The target was the twitching motility protein PilT from Actinomycetes.

Target sequence: MSTIVYDAGALVAAEDGEERMWAIHKRVLARGVAPVVPATVLAEVWRGGRRQHRLGQFVQSCEVEGFSAESARAAGVLLSVAPHGVVDASVVECALRRACPCVTGNRSHLVDLAGTHRINIIDI

Starting nanobody, numbered sequentially along the chain: QVQLVESGGGSVQAGGSLRLSCAASGYIPPDYILGWFRQAPGKEREGVAALDPLLNYTYYADSVKGRFTVSLDNAKNTVYLQMNSLKPEDTALYYCAAGSPGPNAYLTLDNVKYWGQGTQVTVSA

Here is the predicted structure of the unmutated complex.
């Protein structure tokens, strides 16, 4: 089984304790896979307060992937086809490069950015 | 009460195709794995193909990879098995199955909760 990329909506759902997101996460781990969190996604949701203890535990079982110059250029190309944010573009870039699904609450933004590329989305 | 009803079995020559359907009635928890098992005469029942709707993930026995495709139509509550490039070795009674996976996240004989009645597939040389 390939890995899975989480977007900001997935991390927010995990922070809020949403059953569906935690069920997805547990099953991904049970298949022996560490989910990928782009560092841009972590930056969007992490604030460092004590209210984020649950999110911190969630992220500990994920691979946080740095945002390389090569990935930044590729994300920039995606932004040329759709007026969305850099964080969403970095998620699409990561999922396309890894040829893996993405967990998101915002399917339409990611589909727009993917353009003619196929992207496999798990909705939350 | 959950019921699984298979259809689409039959006889076909080697190289041919069949599509099996499994209509589900009643409530199946959304995290259950849905899949197909088969049993040839004198052999043990074995997993063929499964779909994990929680992850949109499919997996297959090595003997059928690239030839068989499992899919789900949520609107019809129906699981399909498209079988292409059929071989005599695929001759078996095919069962639809649903259950909660164990710690290894796979559907096995031990964790199937609901079985269909089976549909016969016969592939002649």
């Amino acid at each position: 089984m390939s890995t899975i990329v989480y977007d900001a909506g997935a991390l927010v759902a995990a922070e809020d304790g949403e059953e569906r997101m935690w069920a997805i996460h547990k099953r991904v781990l049970a298949r022996g896979v560490a989910p990928v969190v782009p560092a841009t996604v972590l930056a969007e949701v992490w604030r460092g307060g004590r209210r984020q203890h649950r999110l911190g535990q969630f992220v500990q079982s994920c691979e946080v992937e740095g945002f390389s110059a090569e990935s930044a250029r590729a994300a920039g190309v995606l932004l040329s086809v759709a007026p969305h944010g850099v964080v969403d573009a970095s998620v699409v870039e990561c999922a396309l490069r890894r040829a893996c699904p993405c967990v998101t609450g915002n399917r339409s933004h990611l589909v727009d950015l993917a353009g003619t590329h196929r992207i496999n989305i798990i909705d939350i | 009460q959950v019921q699984l009803v298979e259809s689409g079995g039959g006889s076909v020559q080697a190289g041919g195709s069949l599509r099996l359907s499994c209509a589900a009635s009643g409530y199946i928890p959304p995290d259950y794995i849905l899949g197909w098992f088969r049993q040839a005469p004198g052999k043990e029942r074995e997993g063929v193909a499964a779909l994990d709707p929680l992850l949109n993930y499919t997996y297959y026995a090595d003997s059928v990879k690239g030839r068989f495709t499992v899919s789900l139509d949520n609107a019809k509550n129906t699981v399909y098995l498209q079988m292409n490039s059929l071989k005599p070795e695929d001759t078996a009674l095919y069962y639809c199955a649903a259950g909660s996976p164990g710690p290894n996240a796979y559907l096995t004989l031990d964790n199937v909760k609901y079985w269909g009645q089976g549909t016969q597939v016969t592939v002649s040389a």

Every structure and binding outcome described here was computed, and none was measured.

The first trial made L55D in the binder's CDR2, where Leu55 lay against the target's Met1, Ile24, Arg27 and Val28. The mutation sharply lowered predicted affinity relative to the starting design, which remained the baseline, meaning the best design so far. The variant could not be placed reliably on the target. A likely reason was the cost of stripping water from a charged carboxylate among mostly nonpolar side chains.

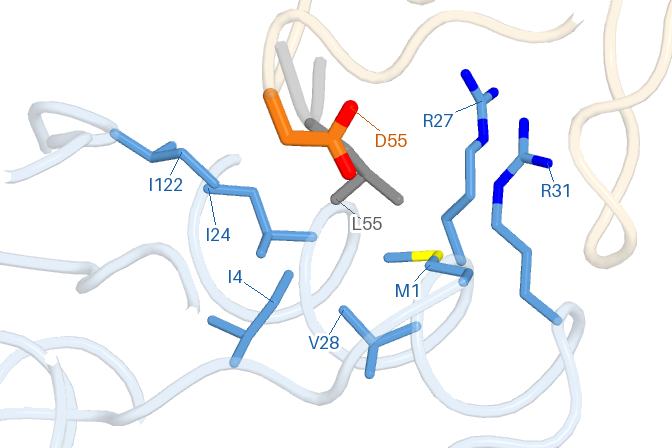
L55D overlaid on the earlier pose, with the old side chain gray, the new one orange, and target residues including Met1, Ile24, Arg27 and Val28 blue. Dashes in these pictures mark polar contacts in a single prediction; a bond that most other predictions lack is treated as absent in the text.

Next door, L54K replaced a binder leucine that touched Ala23, Ile24 and Arg27 on a target helix. Carrying L54K, the binder formed a predicted interaction far weaker than that of the baseline. No dependable binding mode emerged, perhaps because lysine both removed a compact hydrophobic contact and brought a positive charge close to the target's Arg27.

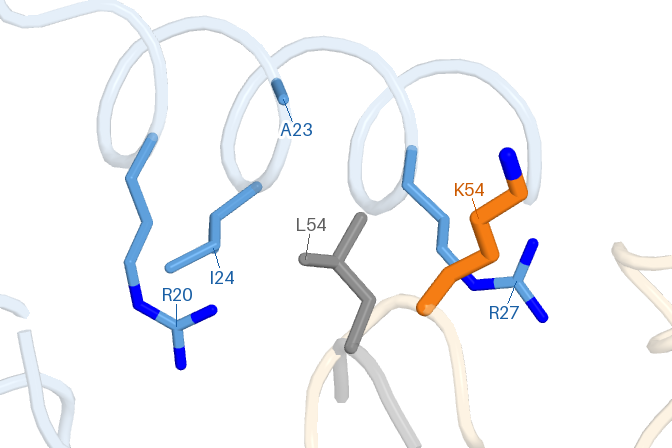
L54K beside target residues Arg20, Ala23, Ile24 and Arg27.

D52V changed the CDR2 aspartate that formed salt bridges with the target's Arg27 and Arg31 and also rested against Arg27. The sequence containing D52V was predicted to bind much more loosely. Its position on the target was uncertain. Valine cannot pair with arginine by charge, so losing the salt bridges was the probable cause.

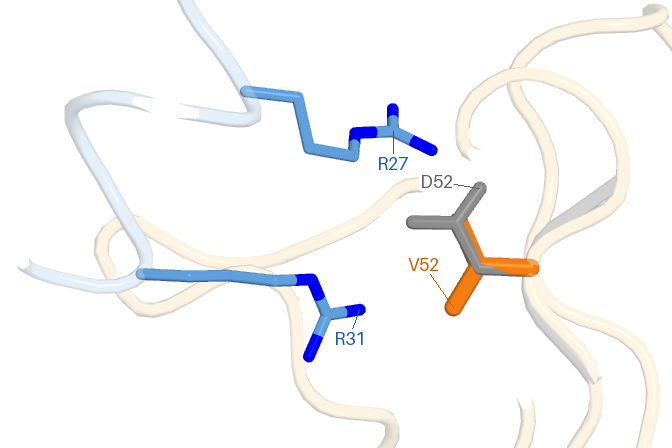
D52V superimposed on the earlier pose, with target residues Arg27 and Arg31.

In CDR3, A105V enlarged an alanine that touched the target's Ala30 and Arg31 and made a backbone hydrogen bond to Arg31. Carrying A105V, the binder was expected to attach far less firmly. No convincing complex was found. Valine branches close to the backbone, and there may have been too little room for it where the loop met the helix.

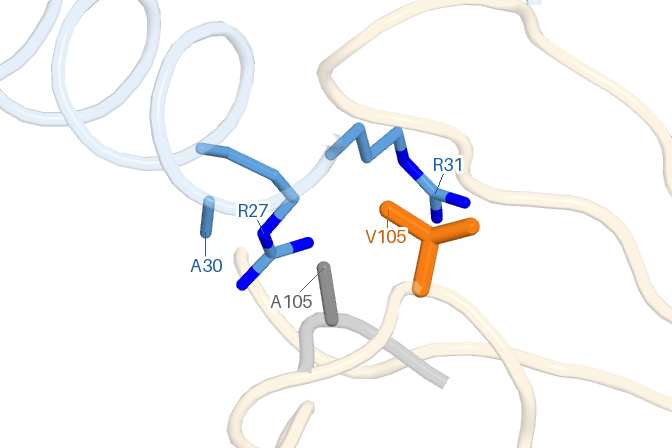
A105V laid onto the earlier pose near target residues Arg27, Ala30 and Arg31.

L55V shortened the binder leucine that contacted the target's Met1, Ile24, Arg27 and Val28. The predicted effect was a tighter hold, and this variant became the baseline. Val55 kept Met1, Ile24 and Arg27 as partners and exchanged Val28 for Ile4. Elsewhere, binder Asn56 gained contact with target Ile122, while binder Asp31 lost its salt bridge to Arg27. A smaller side chain that was still nonpolar may have let CDR2 settle closer to the target's strands.

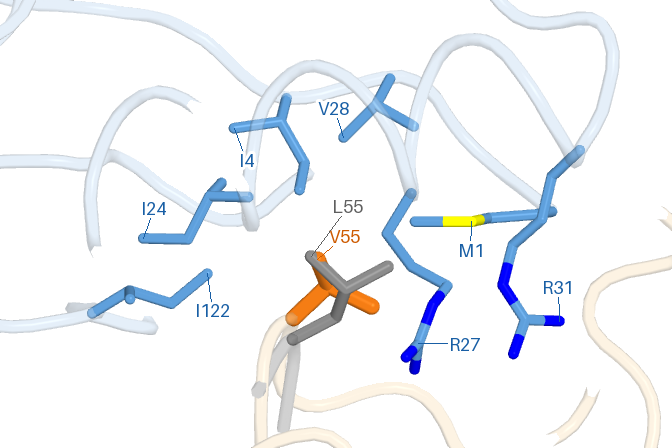
L55V among target residues Met1, Ile4, Ile24, Arg27, Val28 and Ile122.

With L55V carried forward, Y106P replaced a CDR3 tyrosine that only grazed the target's Arg31. This mutation greatly lowered computed affinity. Pro106 made no lasting contact, binder Ala105 lost both its hydrogen bond and its packing with Arg31, and binder Val55 lost target Met1. Proline restricts the backbone and lacks an amide hydrogen, so it probably distorted the loop that positioned its neighbor.

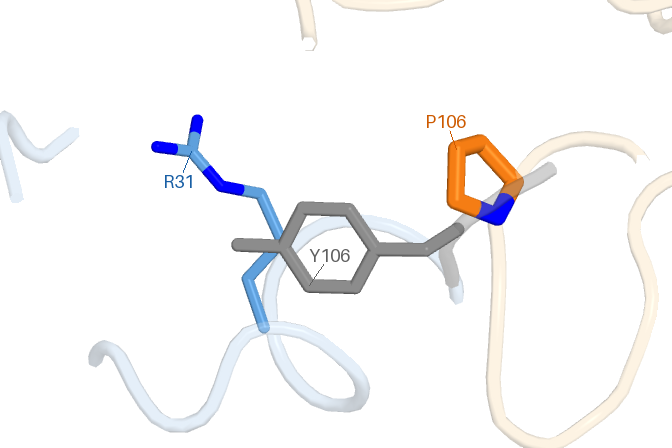
Y106P with the target's Arg31.

L54T put a smaller, polar residue in place of the binder leucine lying across the target's Ala23, Ile24 and Arg27. With L54T, the modelled interaction was weaker than that of the baseline. Thr54 still reached Ile24 and Arg27 but not Ala23, and binder Val55 lost contact with Ile24. Together with the lysine result, this suggested that position 54 needed both nonpolar character and enough reach to cover the helix.

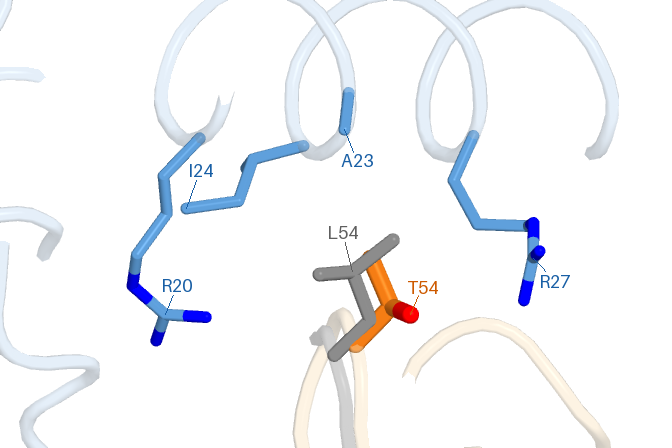
L54T next to target residues Arg20, Ala23, Ile24 and Arg27.

Y59L altered a CDR2 tyrosine that made only a glancing contact with the target's Arg31. The sequence containing Y59L bound more loosely in the prediction. Leu59 had no persistent target partner, and binder Val55 no longer touched target Met1. The ring may have helped support the binding surface, although its slight direct contact did not explain the loss.

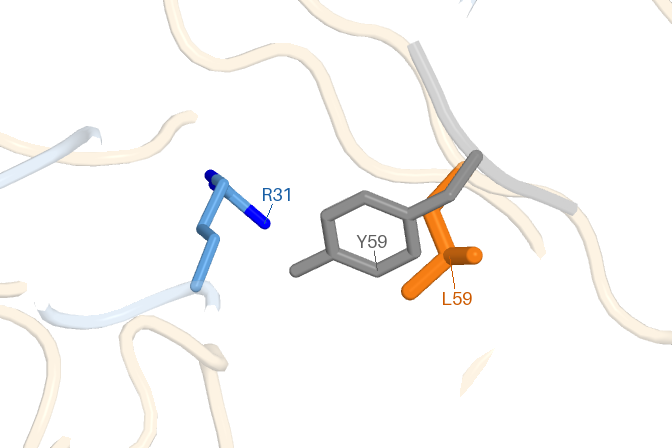
Y59L and target residue Arg31.

D52Q substituted a neutral amide for the binder aspartate that lay against the target's Arg27 and Arg31 and formed salt bridges with both. Carrying D52Q, the binder was predicted to attach much less firmly. It had no well-defined placement. Since glutamine can still form hydrogen bonds, polarity alone seemed insufficient here, and the negative charge, the shorter length or both probably mattered.

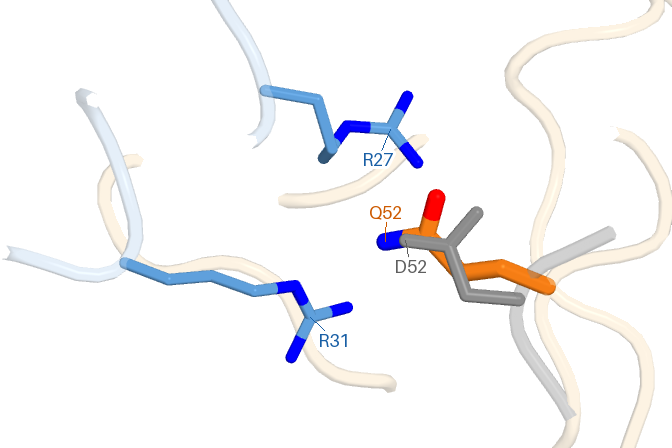
D52Q overlaid on the earlier pose beside target residues Arg27 and Arg31.

Y57K exchanged the CDR2 tyrosine that rested against the target's Met1 and Arg31. The mutation cut predicted affinity by a large margin. The binder adopted a different pose, in which Lys57 had no stable contact with the target. An aromatic ring offers a broad face to methionine and arginine, whereas lysine lacks that face and may have been repelled by Arg31.

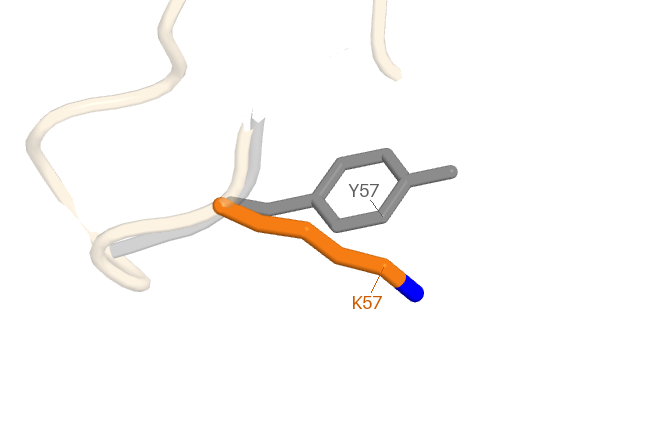
Y57K with the old binder laid onto the new pose and no target residue near enough to draw.

D52I placed a branched hydrocarbon where the binder's aspartate paired with the target's Arg27 and Arg31. Carrying D52I, the binder formed a computed interaction far weaker than the baseline's. No trustworthy arrangement was obtained. Valine, glutamine and isoleucine differ in size and polarity but all lack a negative charge, which strengthened the case for the salt bridges as an anchor.

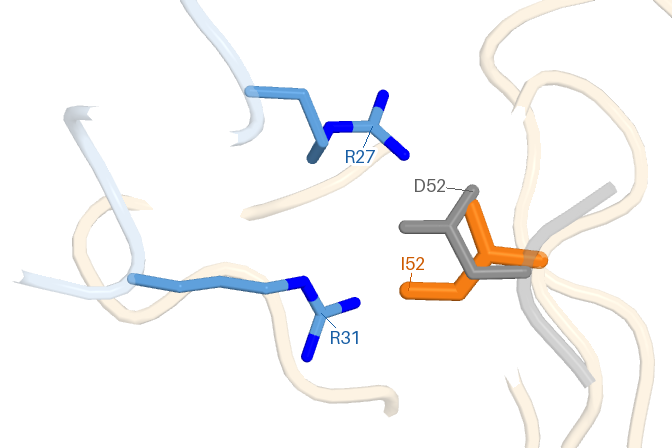
D52I superimposed on the earlier pose near target residues Arg27 and Arg31.

Y57H tried a smaller ring in place of the binder tyrosine that contacted the target's Met1 and Arg31. The sequence containing Y57H was modelled as binding far more loosely. Its orientation on the target was unresolved. Aromaticity alone was apparently not enough, since the more polar histidine offers less packing surface than tyrosine.

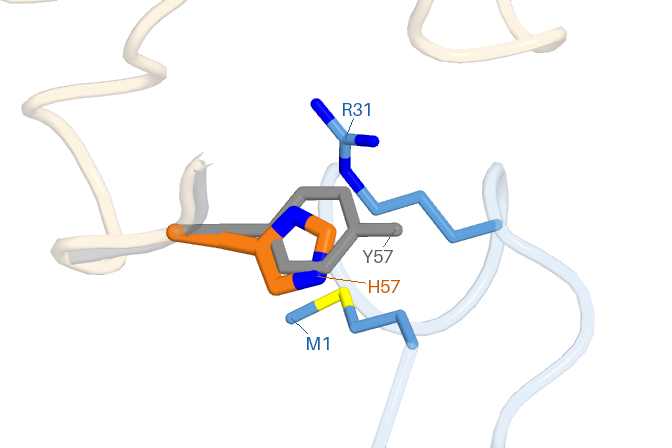
Y57H laid onto the earlier pose, with target residues Met1 and Arg31.

A105G removed the methyl group from the CDR3 alanine that touched the target's Ala30 and Arg31 and hydrogen bonded to Arg31 through its backbone. Carrying A105G, the binder was expected to attach far more firmly, and L55V/A105G became the baseline. Gly105 gave up the packing contacts but kept the hydrogen bond, and binder Tyr106 now lay properly against Arg31. Glycine's small size or backbone freedom probably let the loop seat better, consistent with the poor result for the bulkier valine.

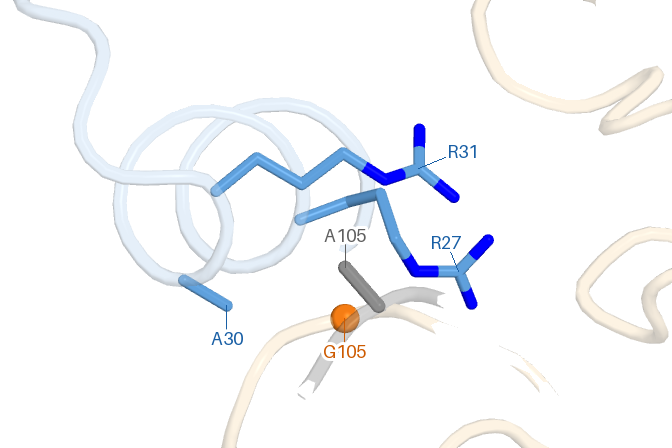
A105G beside target residues Arg27, Ala30 and Arg31.

On this double mutant, Y57P replaced the binder tyrosine that still leaned on the target's Met1 and Arg31. The mutation steeply lowered predicted affinity. No reliable complex emerged. Proline may have disturbed the CDR2 backbone, but lysine and histidine had also fared badly, so loss of the tyrosine side chain was the simplest shared explanation.

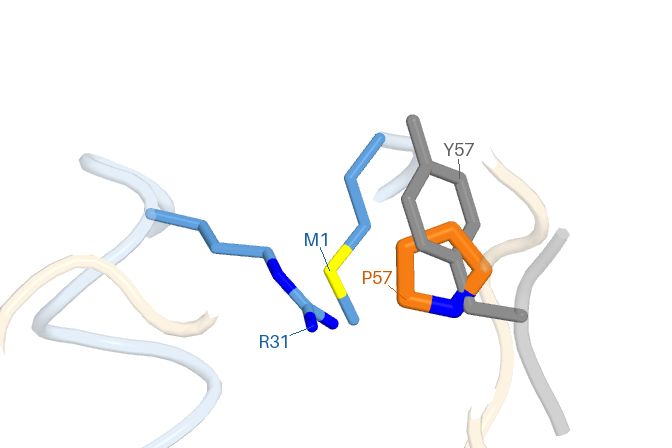
Y57P overlaid on the earlier pose next to target residues Met1 and Arg31.

In CDR1, D31E lengthened an aspartate whose backbone formed a hydrogen bond to the target's Arg27. The predicted hold was neither appreciably tighter nor looser, and the baseline kept Asp31. Glu31 made the same hydrogen bond. A contact through the main chain plausibly depended little on which acidic side chain was attached.

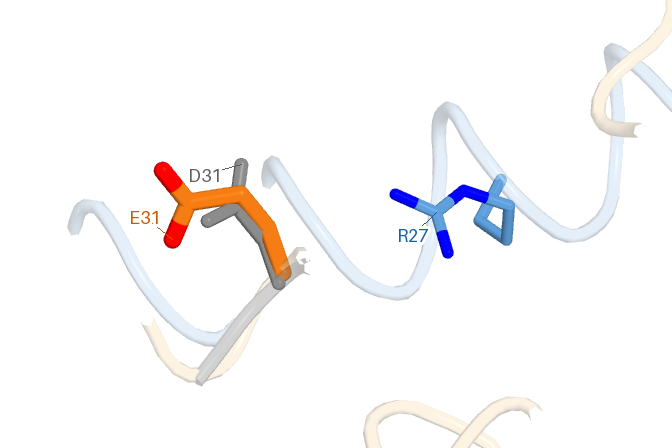
D31E with the target's Arg27.

V55I added a carbon to the binder valine nestled against the target's Met1, Ile4, Ile24 and Arg27. With V55I, the predicted interaction was weaker than that of the baseline. Ile55 kept the same partners, but binder Asp52 lost its packing against target Arg31. The extra bulk may have nudged CDR2 out of its best fit, in keeping with the earlier preference for valine over leucine.

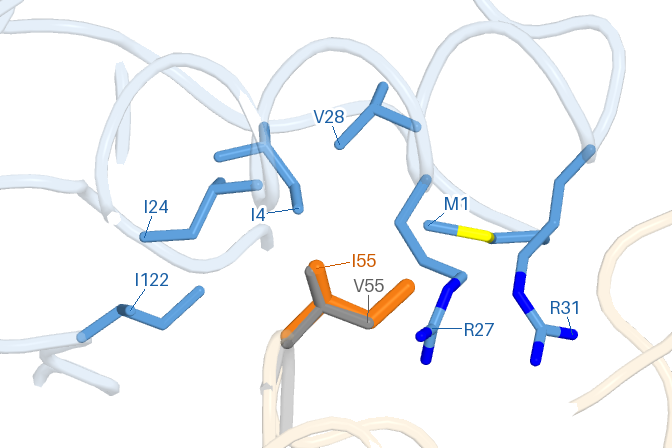
V55I among target residues Met1, Ile4, Ile24, Arg27 and Arg31.

Y106W enlarged the CDR3 ring that lay against the target's Arg31. The sequence containing Y106W was predicted to bind much more loosely. Trp106 still touched Arg31, and binder Tyr57 gained hydrogen bonds to the backbone of target Ser2 and Thr3, along with a contact to target Pro101. However, binder Val55 lost the target's Met1, Ile4 and Ile24. The larger ring seemed to shift the interface, at a cost in hydrophobic packing that the new contacts did not repay.

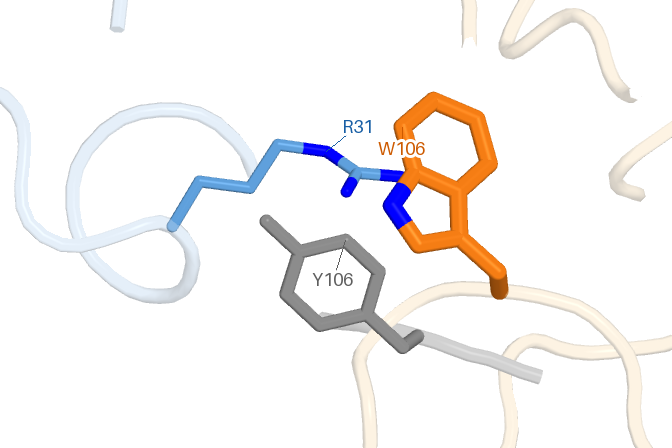
Y106W alongside target residue Arg31.

N56L replaced a CDR2 asparagine that met a target strand, hydrogen bonding to Asn120 and the backbone of Ile121 while touching Ile122. Carrying N56L, the binder was expected to attach far less firmly. Leu56 rested against Asn120 and Ile122, but the hydrogen bonds were gone. Leucine resembles asparagine in shape, so the missing amide was the likely cause.

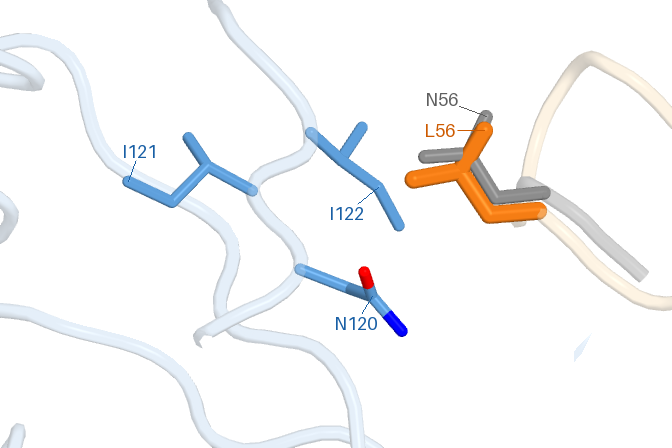
N56L with target residues Asn120, Ile121 and Ile122.

The best design overall carried L55V/A105G. It had a confidently modelled interface and was predicted to bind far better than the starting nanobody.

Final sequence: QVQLVESGGGSVQAGGSLRLSCAASGYIPPDYILGWFRQAPGKEREGVAALDPLVNYTYYADSVKGRFTVSLDNAKNTVYLQMNSLKPEDTALYYCAAGSPGPNGYLTLDNVKYWGQGTQVTVSA

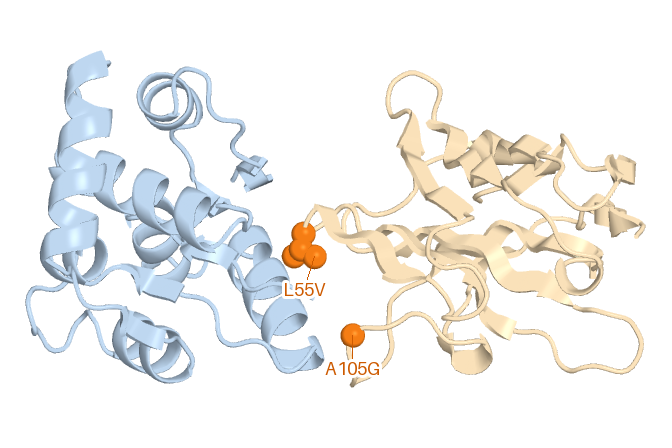
The whole final complex, with the target pale blue, the binder pale orange and the L55V/A105G positions shown as orange spheres.

The predictions favored a binder that engaged the target's Arg27 and Arg31 through both charge and packing. Binder Asp52 supplied the negative charge, and every neutral replacement tried was costly. Tyrosine was preferred at binder positions 57 and 106, where the rings met Arg31, and also at the more peripheral position 59. Glycine suited position 105, keeping the backbone hydrogen bond to Arg31 with minimal bulk. At Arg27, binder Pro101 added packing, though it was never varied, and position 31 made its backbone hydrogen bond with either aspartate or glutamate.

For the neighboring nonpolar surface, formed by the target's Met1, Ile4, Ala23 and Ile24, the predictions favored leucine at binder position 54 and the smaller valine at 55, followed by an asparagine at 56 to hydrogen bond with the target's strand. They argued against charged or polar replacements on that hydrophobic patch, added bulk at binder positions 55, 105 or 106, proline at 57 or 106, and trading the charge at 52 or the amide at 56 for hydrocarbon.